Scientist: The binder covers a patch of strands, loops and helix on the ribonuclease P protein component from a Syntrophomonadaceae bacterium.

The target sequence is MLNKDYRINKKKDYNNIYDKGKKIPGKYMVVFIAASQCEHSRFGIVASKKVGHAVERNLAKRRLRTVIYQNMGEIKDKVDVIVVARPAIKNAGWDQVNDDYRRIMRRAGLC

The starting binder, a 73-residue minibinder, is DHEALVQAQVESYARTFAYIMRILGEDSGKYSSKEQEEAEALFNKLSNRAFKFYMKNDNPALDALVASIDAFQ

This is the structural model for those sequences.
Amino acid sequence: MLNKDYRINKKKDYNNIYDKGKKIPGKYMVVFIAASQCEHSRFGIVASKKVGHAVERNLAKRRLRTVIYQNMGEIKDKVDVIVVARPAIKNAGWDQVNDDYRRIMRRAGLC
Amino acid sequence: DHEALVQAQVESYARTFAYIMRILGEDSGKYSSKEQEEAEALFNKLSNRAFKFYMKNDNPALDALVASIDAFQ
């Protein structure tokens, strides 16, 4: 589980990352990456209404938190990462979501 | 009125994307390396902005535009 220090909490930070970050689209998610000014990486997870109702959005967020947690030790740089769920994530298995995240992070040069 | 503002913004993004596709696509040989680099920077800005707008708005043309931008990338 990601504690508060590893979360992107401020709207200003989300906006800056969306505006200036590197966008890497995947099959089940879209990831935005920017350099972090913290001593460690930070993560934000987003599931908009396009994913579905609250139950579906919360499930998508929990699955993505698990994927991030399991892979965060492999990240080479100090980065701010926003992971945005796509609607297609509802039809994906664990391995598909994990592989998609890892492929995206490799494209970013981060693992 | 809100729908009209969303549609106008989608049309503006679509025109910008069409301009980029000409420079970076089949007509790329007609443009200098500097023009192509500038178009790449514009594309990244467009891609991020269109996706942010997509997350906040429901519009079928916007959905299609974002999918096309992501496929071009």

Colleague: That patch has a hydrophobic floor, Val30, Phe32 and Val84, with Tyr18 alongside and the basic Lys23, Lys50 and Arg86 nearby. Every structure and binding effect here is computed, not measured.

Scientist: With the starting binder as the reference, what does F51Q do to binding?

Colleague: It is predicted to impair binding severely. The binder's Phe51, on helix 2, lies against the target's Lys23, Val30, Phe32 and Val84. With glutamine, no reliable complex emerges, probably because a polar amide suits that floor poorly.

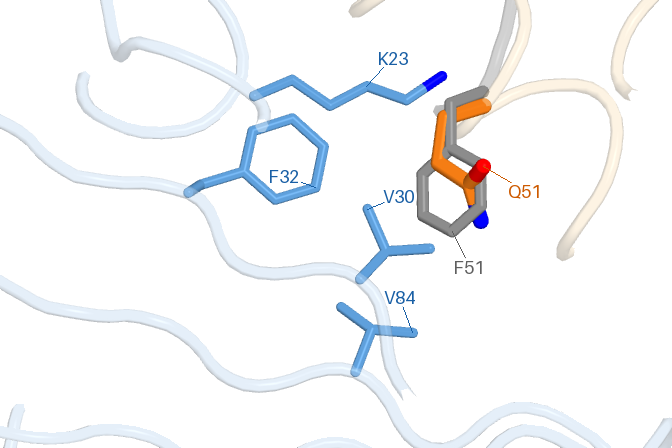
F51Q beside the target's Lys23, Val30, Phe32 and Val84, with the old side chain gray, the new one orange and target residues blue. Here and below, any dashes link polar atoms that lie close in one sampled model; the text goes by what most predictions agree on, which may be fewer bonds.

Scientist: Is N48L with Q73S a help, a hindrance or neither?

Colleague: A large predicted hindrance. The binder's Asn48 hydrogen-bonds to the target backbone at Tyr18 and Gly21 and touches Phe32, while its terminal Gln73 bonds to the Lys23 backbone and touches Pro25. The mutant's placement becomes uncertain. Leucine's side chain cannot hydrogen-bond and serine has less reach, so either could be responsible.

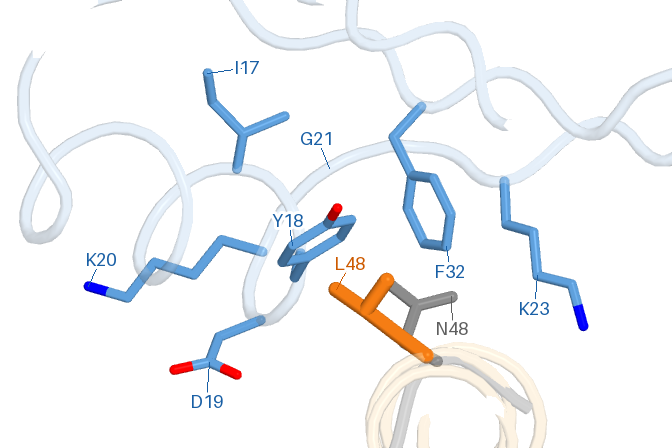
N48L, overlaid on the reference pose, near the target's Tyr18, Gly21 and Phe32.

Scientist: Could D58E give a tighter hold?

Colleague: No, the predicted hold stays similar. Either acid in this binder loop forms a salt bridge with the target's Lys50, whose flexibility may absorb the extra length. The reference keeps Asp58.

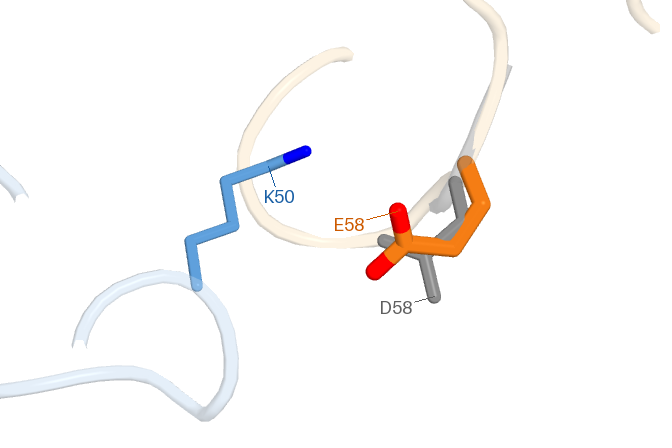
D58E beside the target's Lys50.

Scientist: Is K52V predicted to strengthen or weaken binding?

Colleague: To strengthen it, and this mutant becomes the reference. On binder helix 2, valine keeps lysine's contact with the target's Tyr18 but gives up its salt bridge to Asp19. An exposed salt bridge often contributes little, and a compact hydrophobic group may suit the ring better.

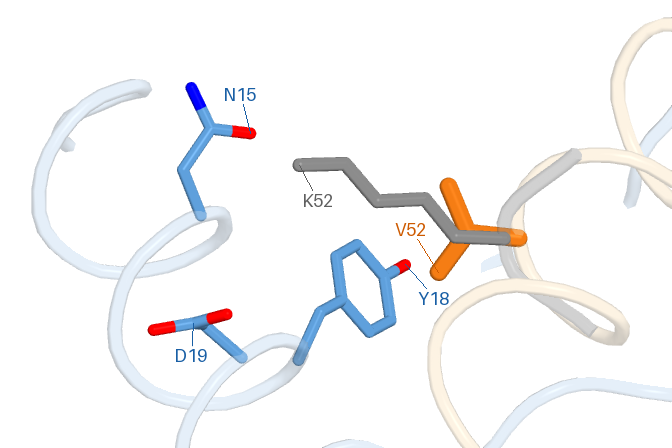
K52V with the target's Asn15, Tyr18 and Asp19.

Scientist: Does the N44Q mutant hold on more tightly?

Colleague: Seemingly yes, in the prediction, so it is carried forward. Neither amide at this helix 2 position touches the target consistently, leaving the gain unexplained by contacts.

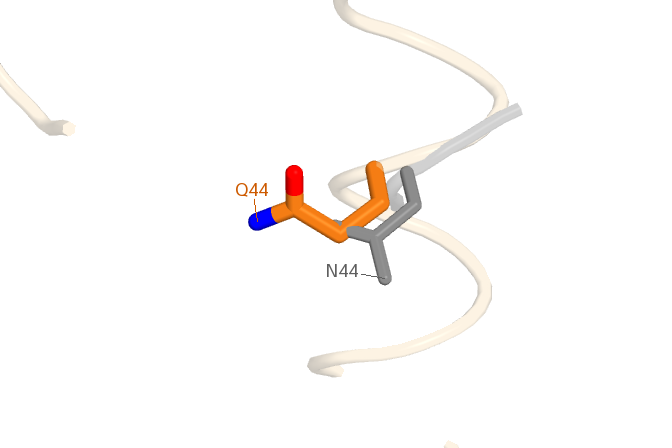
N44Q, with no target residue near enough to draw.

Scientist: Would you expect V52K to help engagement?

Colleague: No, it should hinder it greatly. The binder's restored lysine touches the target's Tyr18 and regains the salt bridge to Asp19, yet the predictions again prefer valine, which stays. An extra contact need not mean a better design.

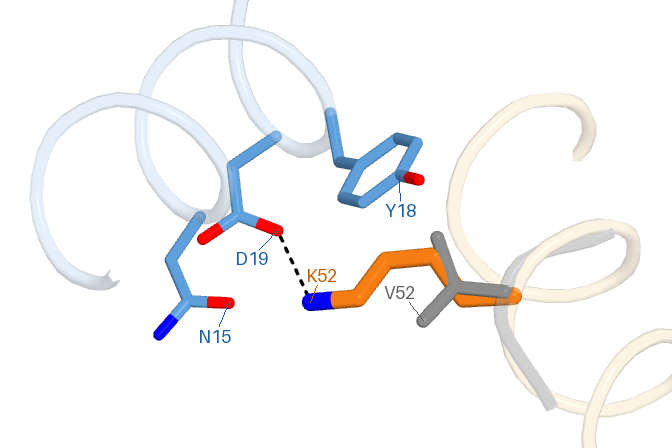
V52K with the target's Asn15, Tyr18 and Asp19.

Scientist: What do F51M and M55V do together?

Colleague: They sharply impair predicted binding. In the reference, the binder's Phe51 covers the hydrophobic floor and Met55 reaches the target's Tyr18 and Val84. The mutant finds no dependable position. Losing the ring and shortening its neighbor may leave the surface poorly filled, though their effects cannot be separated.

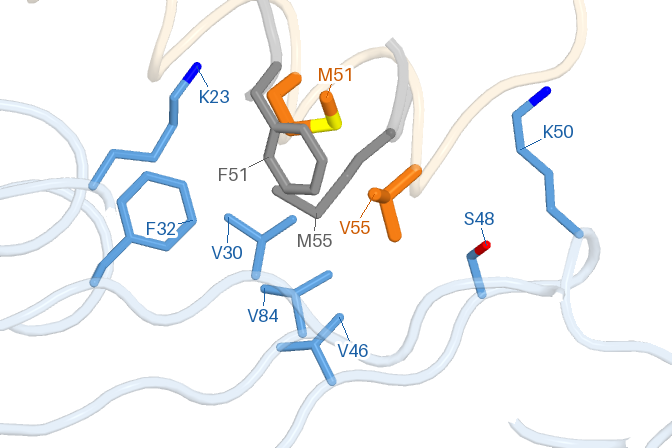
F51M and M55V near the target's Lys23, Val30, Phe32 and Val84.

Scientist: What is your verdict on Y54D?

Colleague: A predicted hindrance. The binder's Tyr54, on helix 2, rests against the target's Lys50 and bonds to it through its backbone. Aspartate replaces this with a salt bridge, while the binder's Asp58 loses its own. The acids may simply compete for the lysine, with the aromatic packing sacrificed.

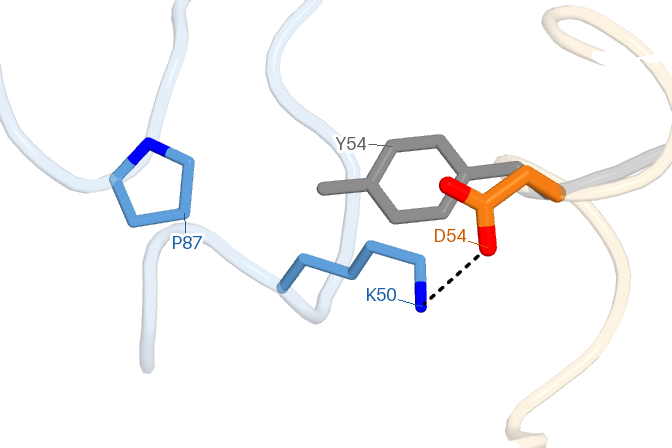
Y54D with the target's Lys50 and Pro87.

Scientist: Could M55L tighten the hold?

Colleague: No, the modelled hold is about the same. The binder's leucine keeps methionine's contact with the target's Val84 but loses Tyr18, suggesting that contact is dispensable here. Met55 stays.

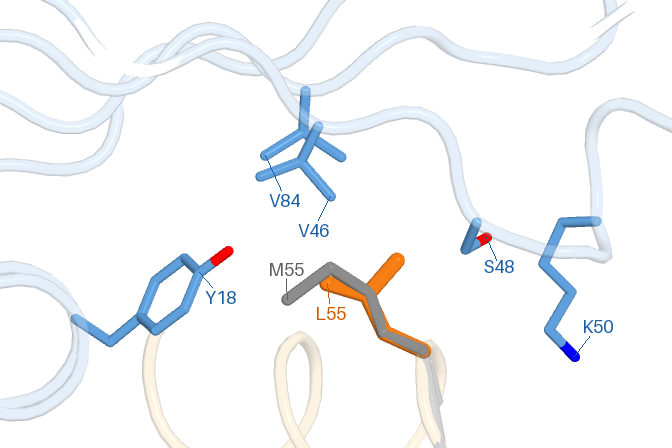
M55L near the target's Tyr18, Val46 and Val84.

Scientist: Does D70A strengthen or weaken binding?

Colleague: It is predicted to weaken it greatly. The binder's Asp70, on helix 3, forms salt bridges with the target's Lys23 and Arg86 and touches Pro25. Alanine yields no trustworthy pose, plausibly because those positive charges lose their partner.

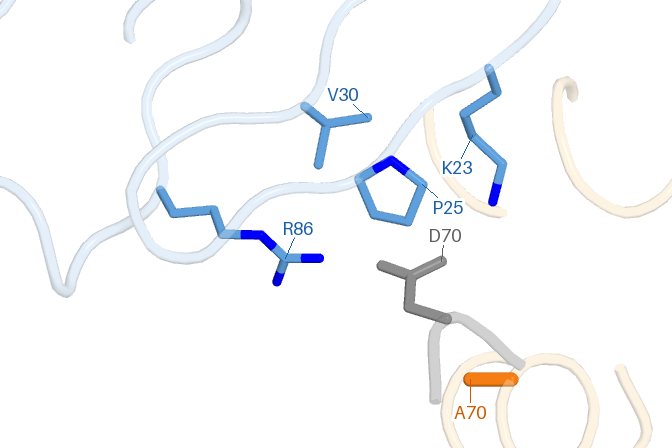
D70A with the target's Lys23, Pro25, Val30 and Arg86.

Scientist: Does the S47K mutant grip more tightly?

Colleague: Seemingly not; its predicted grip is far looser. The binder's Ser47, on helix 2, hydrogen-bonds to the target's Lys23 through both side chain and backbone. Lysine leaves the docking unresolved, perhaps because it brings bulk and positive charge against another lysine.

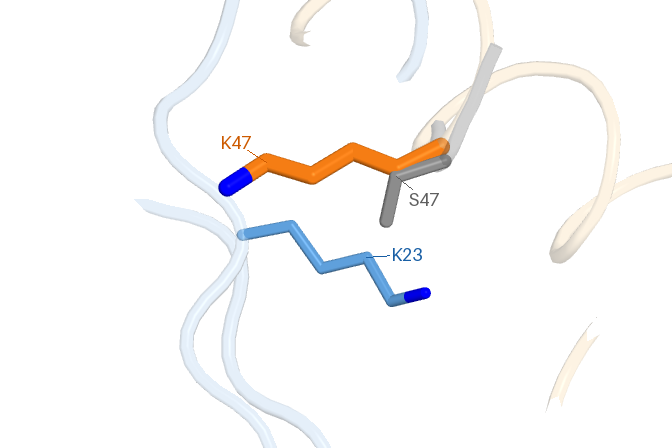
S47K beside the target's Lys23.

Scientist: Would you expect I20V with R22K to help?

Colleague: Yes, the pair should help, and both enter the reference. These binder positions lie on helix 1 and make no lasting target contact before or after. The interface offers no explanation, and neither mutation can take the credit alone.

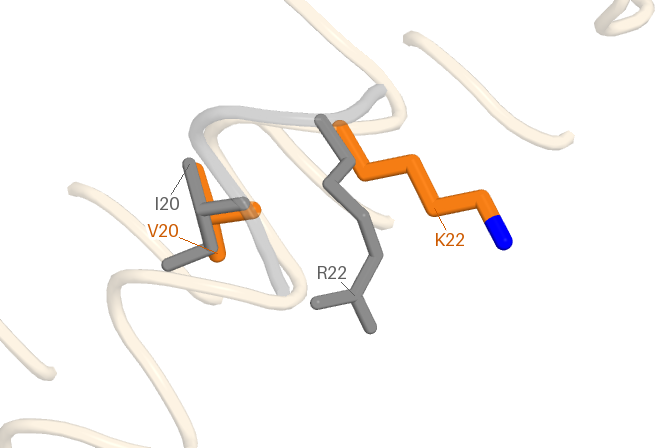
I20V and R22K, with no target residue close enough to show.

Scientist: Explain what D70R does to binding.

Colleague: It impairs predicted binding severely. The binder's aspartate pairs with the target's Lys23 and Arg86, whereas arginine would probably repel both, and no convincing complex forms.

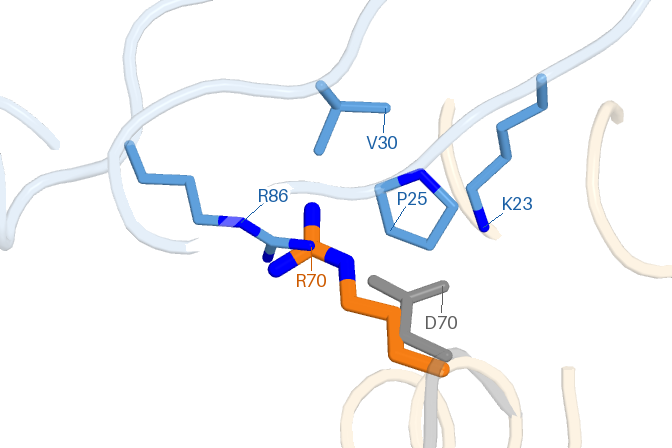
D70R, overlaid on the reference pose, with the target's Lys23, Pro25 and Arg86.

Scientist: Is D70Q a help or a hindrance?

Colleague: A major hindrance in the prediction, again without a settled pose. Glutamine can hydrogen-bond but cannot replace the binder's salt bridges to the target's Lys23 and Arg86, so polarity alone appears insufficient.

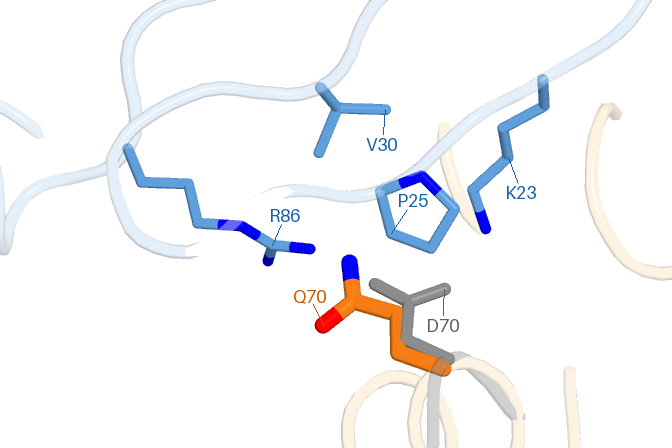
D70Q, overlaid on the reference pose, near the target's Lys23, Pro25 and Arg86.

Scientist: Could V52I with D63E give a tighter hold?

Colleague: No, a looser one is predicted. The binder's Ile52 touches the target's Tyr18 as valine does, but Glu63, on helix 3, loses aspartate's salt bridge to Lys50. The binder's Gln44 gains a hydrogen bond to the target's Lys20 backbone. The lost bridge is a plausible cause, but neither mutation is isolated.

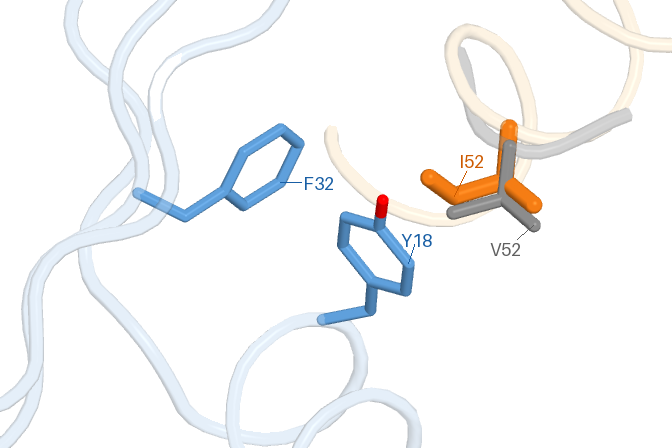
V52I with the target's Tyr18 and Phe32.

Scientist: Is D70E predicted to strengthen or weaken binding?

Colleague: To weaken it. Glutamate keeps the target's Pro25 and Arg86 as partners but loses the salt bridge to Lys23. That lysine also loses its bond to the binder's Ser47 backbone, while gaining one from Gln73. Retaining the charge seems to soften the penalty, but aspartate's length apparently fits better.

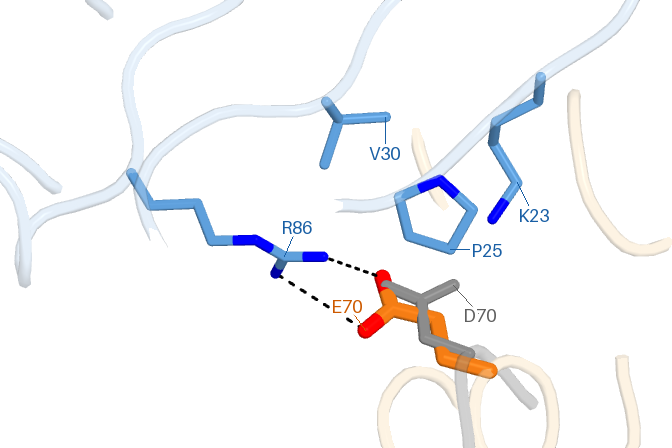
D70E with the target's Lys23, Pro25 and Arg86.

Scientist: Does the F51W mutant hold on more tightly?

Colleague: Seemingly not; the computed grip loosens greatly. Tryptophan touches the target's Lys23, Val30, Phe32 and Val84 just as phenylalanine does, but the binder's Ser47 loses its backbone bond to Lys23. The larger ring may disturb a close fit.

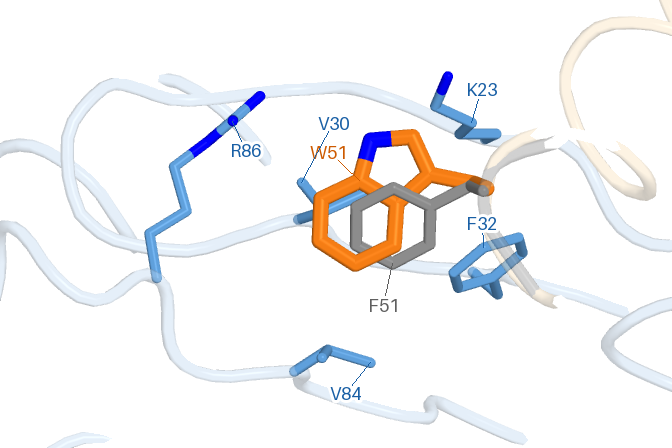
F51W against the target's Lys23, Val30, Phe32 and Val84.

Scientist: Would you expect E40R to help engagement?

Colleague: Yes, it should help, and this mutant becomes the reference. Neither residue at this binder helix 2 position makes a persistent target contact, so the contacts supply no reason.

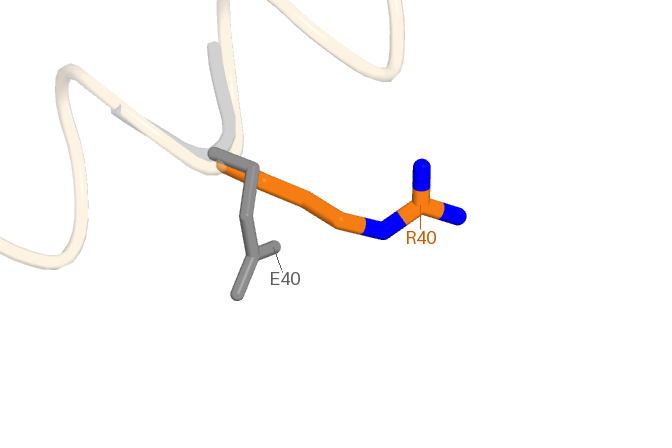
E40R, with no target residue within drawing range.

Scientist: What does D70S do to binding?

Colleague: It strongly impairs predicted binding. Serine loses aspartate's contacts with the target's Lys23, Pro25 and Arg86. The binder's Ser47 backbone bond to Lys23 also goes, as do Gln73's contacts with Lys23 and Pro25. Asp70 thus appears to steady its neighbors too.

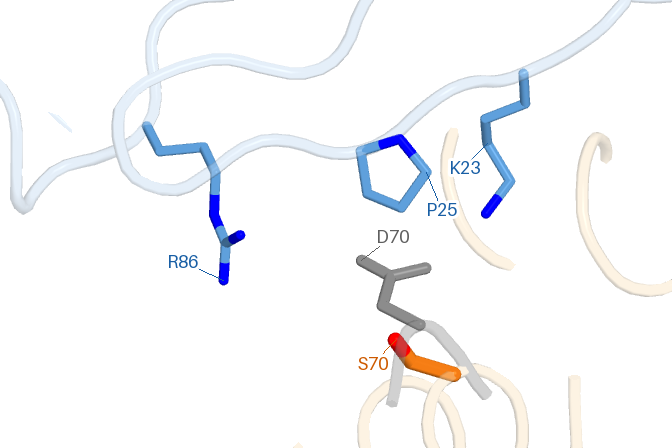
D70S near the target's Lys23, Pro25 and Arg86.

Scientist: Which design comes out best overall?

Colleague: The one carrying I20V, R22K, E40R, N44Q and K52V, predicted to be far better than the start, with a confidently modelled interface. In it, the binder's Gln44 hydrogen-bonds to the target's Gly21 backbone, and its Arg49 pairs with the target's Asp19.

Its sequence is DHEALVQAQVESYARTFAYVMKILGEDSGKYSSKEQEEARALFQKLSNRAFVFYMKNDNPALDALVASIDAFQ

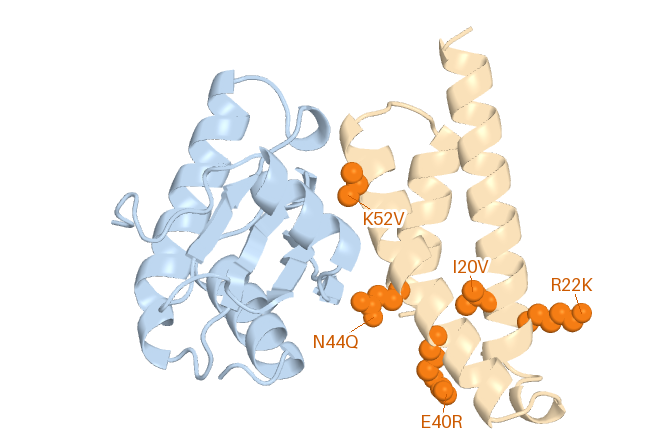
The whole final complex, with the target pale blue, the binder pale orange and the changed side chains as orange spheres.

Scientist: So what does this target want from a binder?

Colleague: The predictions favor phenylalanine at binder position 51 over the hydrophobic floor, aspartate at 70 for the target's Lys23 and Arg86, and a small serine at 47 beside Lys23. They prefer valine to lysine at 52 against Tyr18, and accept methionine or leucine at 55 against Val84. Around the target's Lys50, they favor tyrosine at 54 and accept either acid at 58. The binder's Asn48, Asp63 and Gln73 look worth keeping, though each is changed only as part of a pair.

They disfavor a polar or oversized residue at 51, lysine at 47, aspartate at 54, and a neutral, positive or longer side chain at 70. Above all, they reward fit: adding a salt bridge does not make up for a side chain that suits its surroundings less well.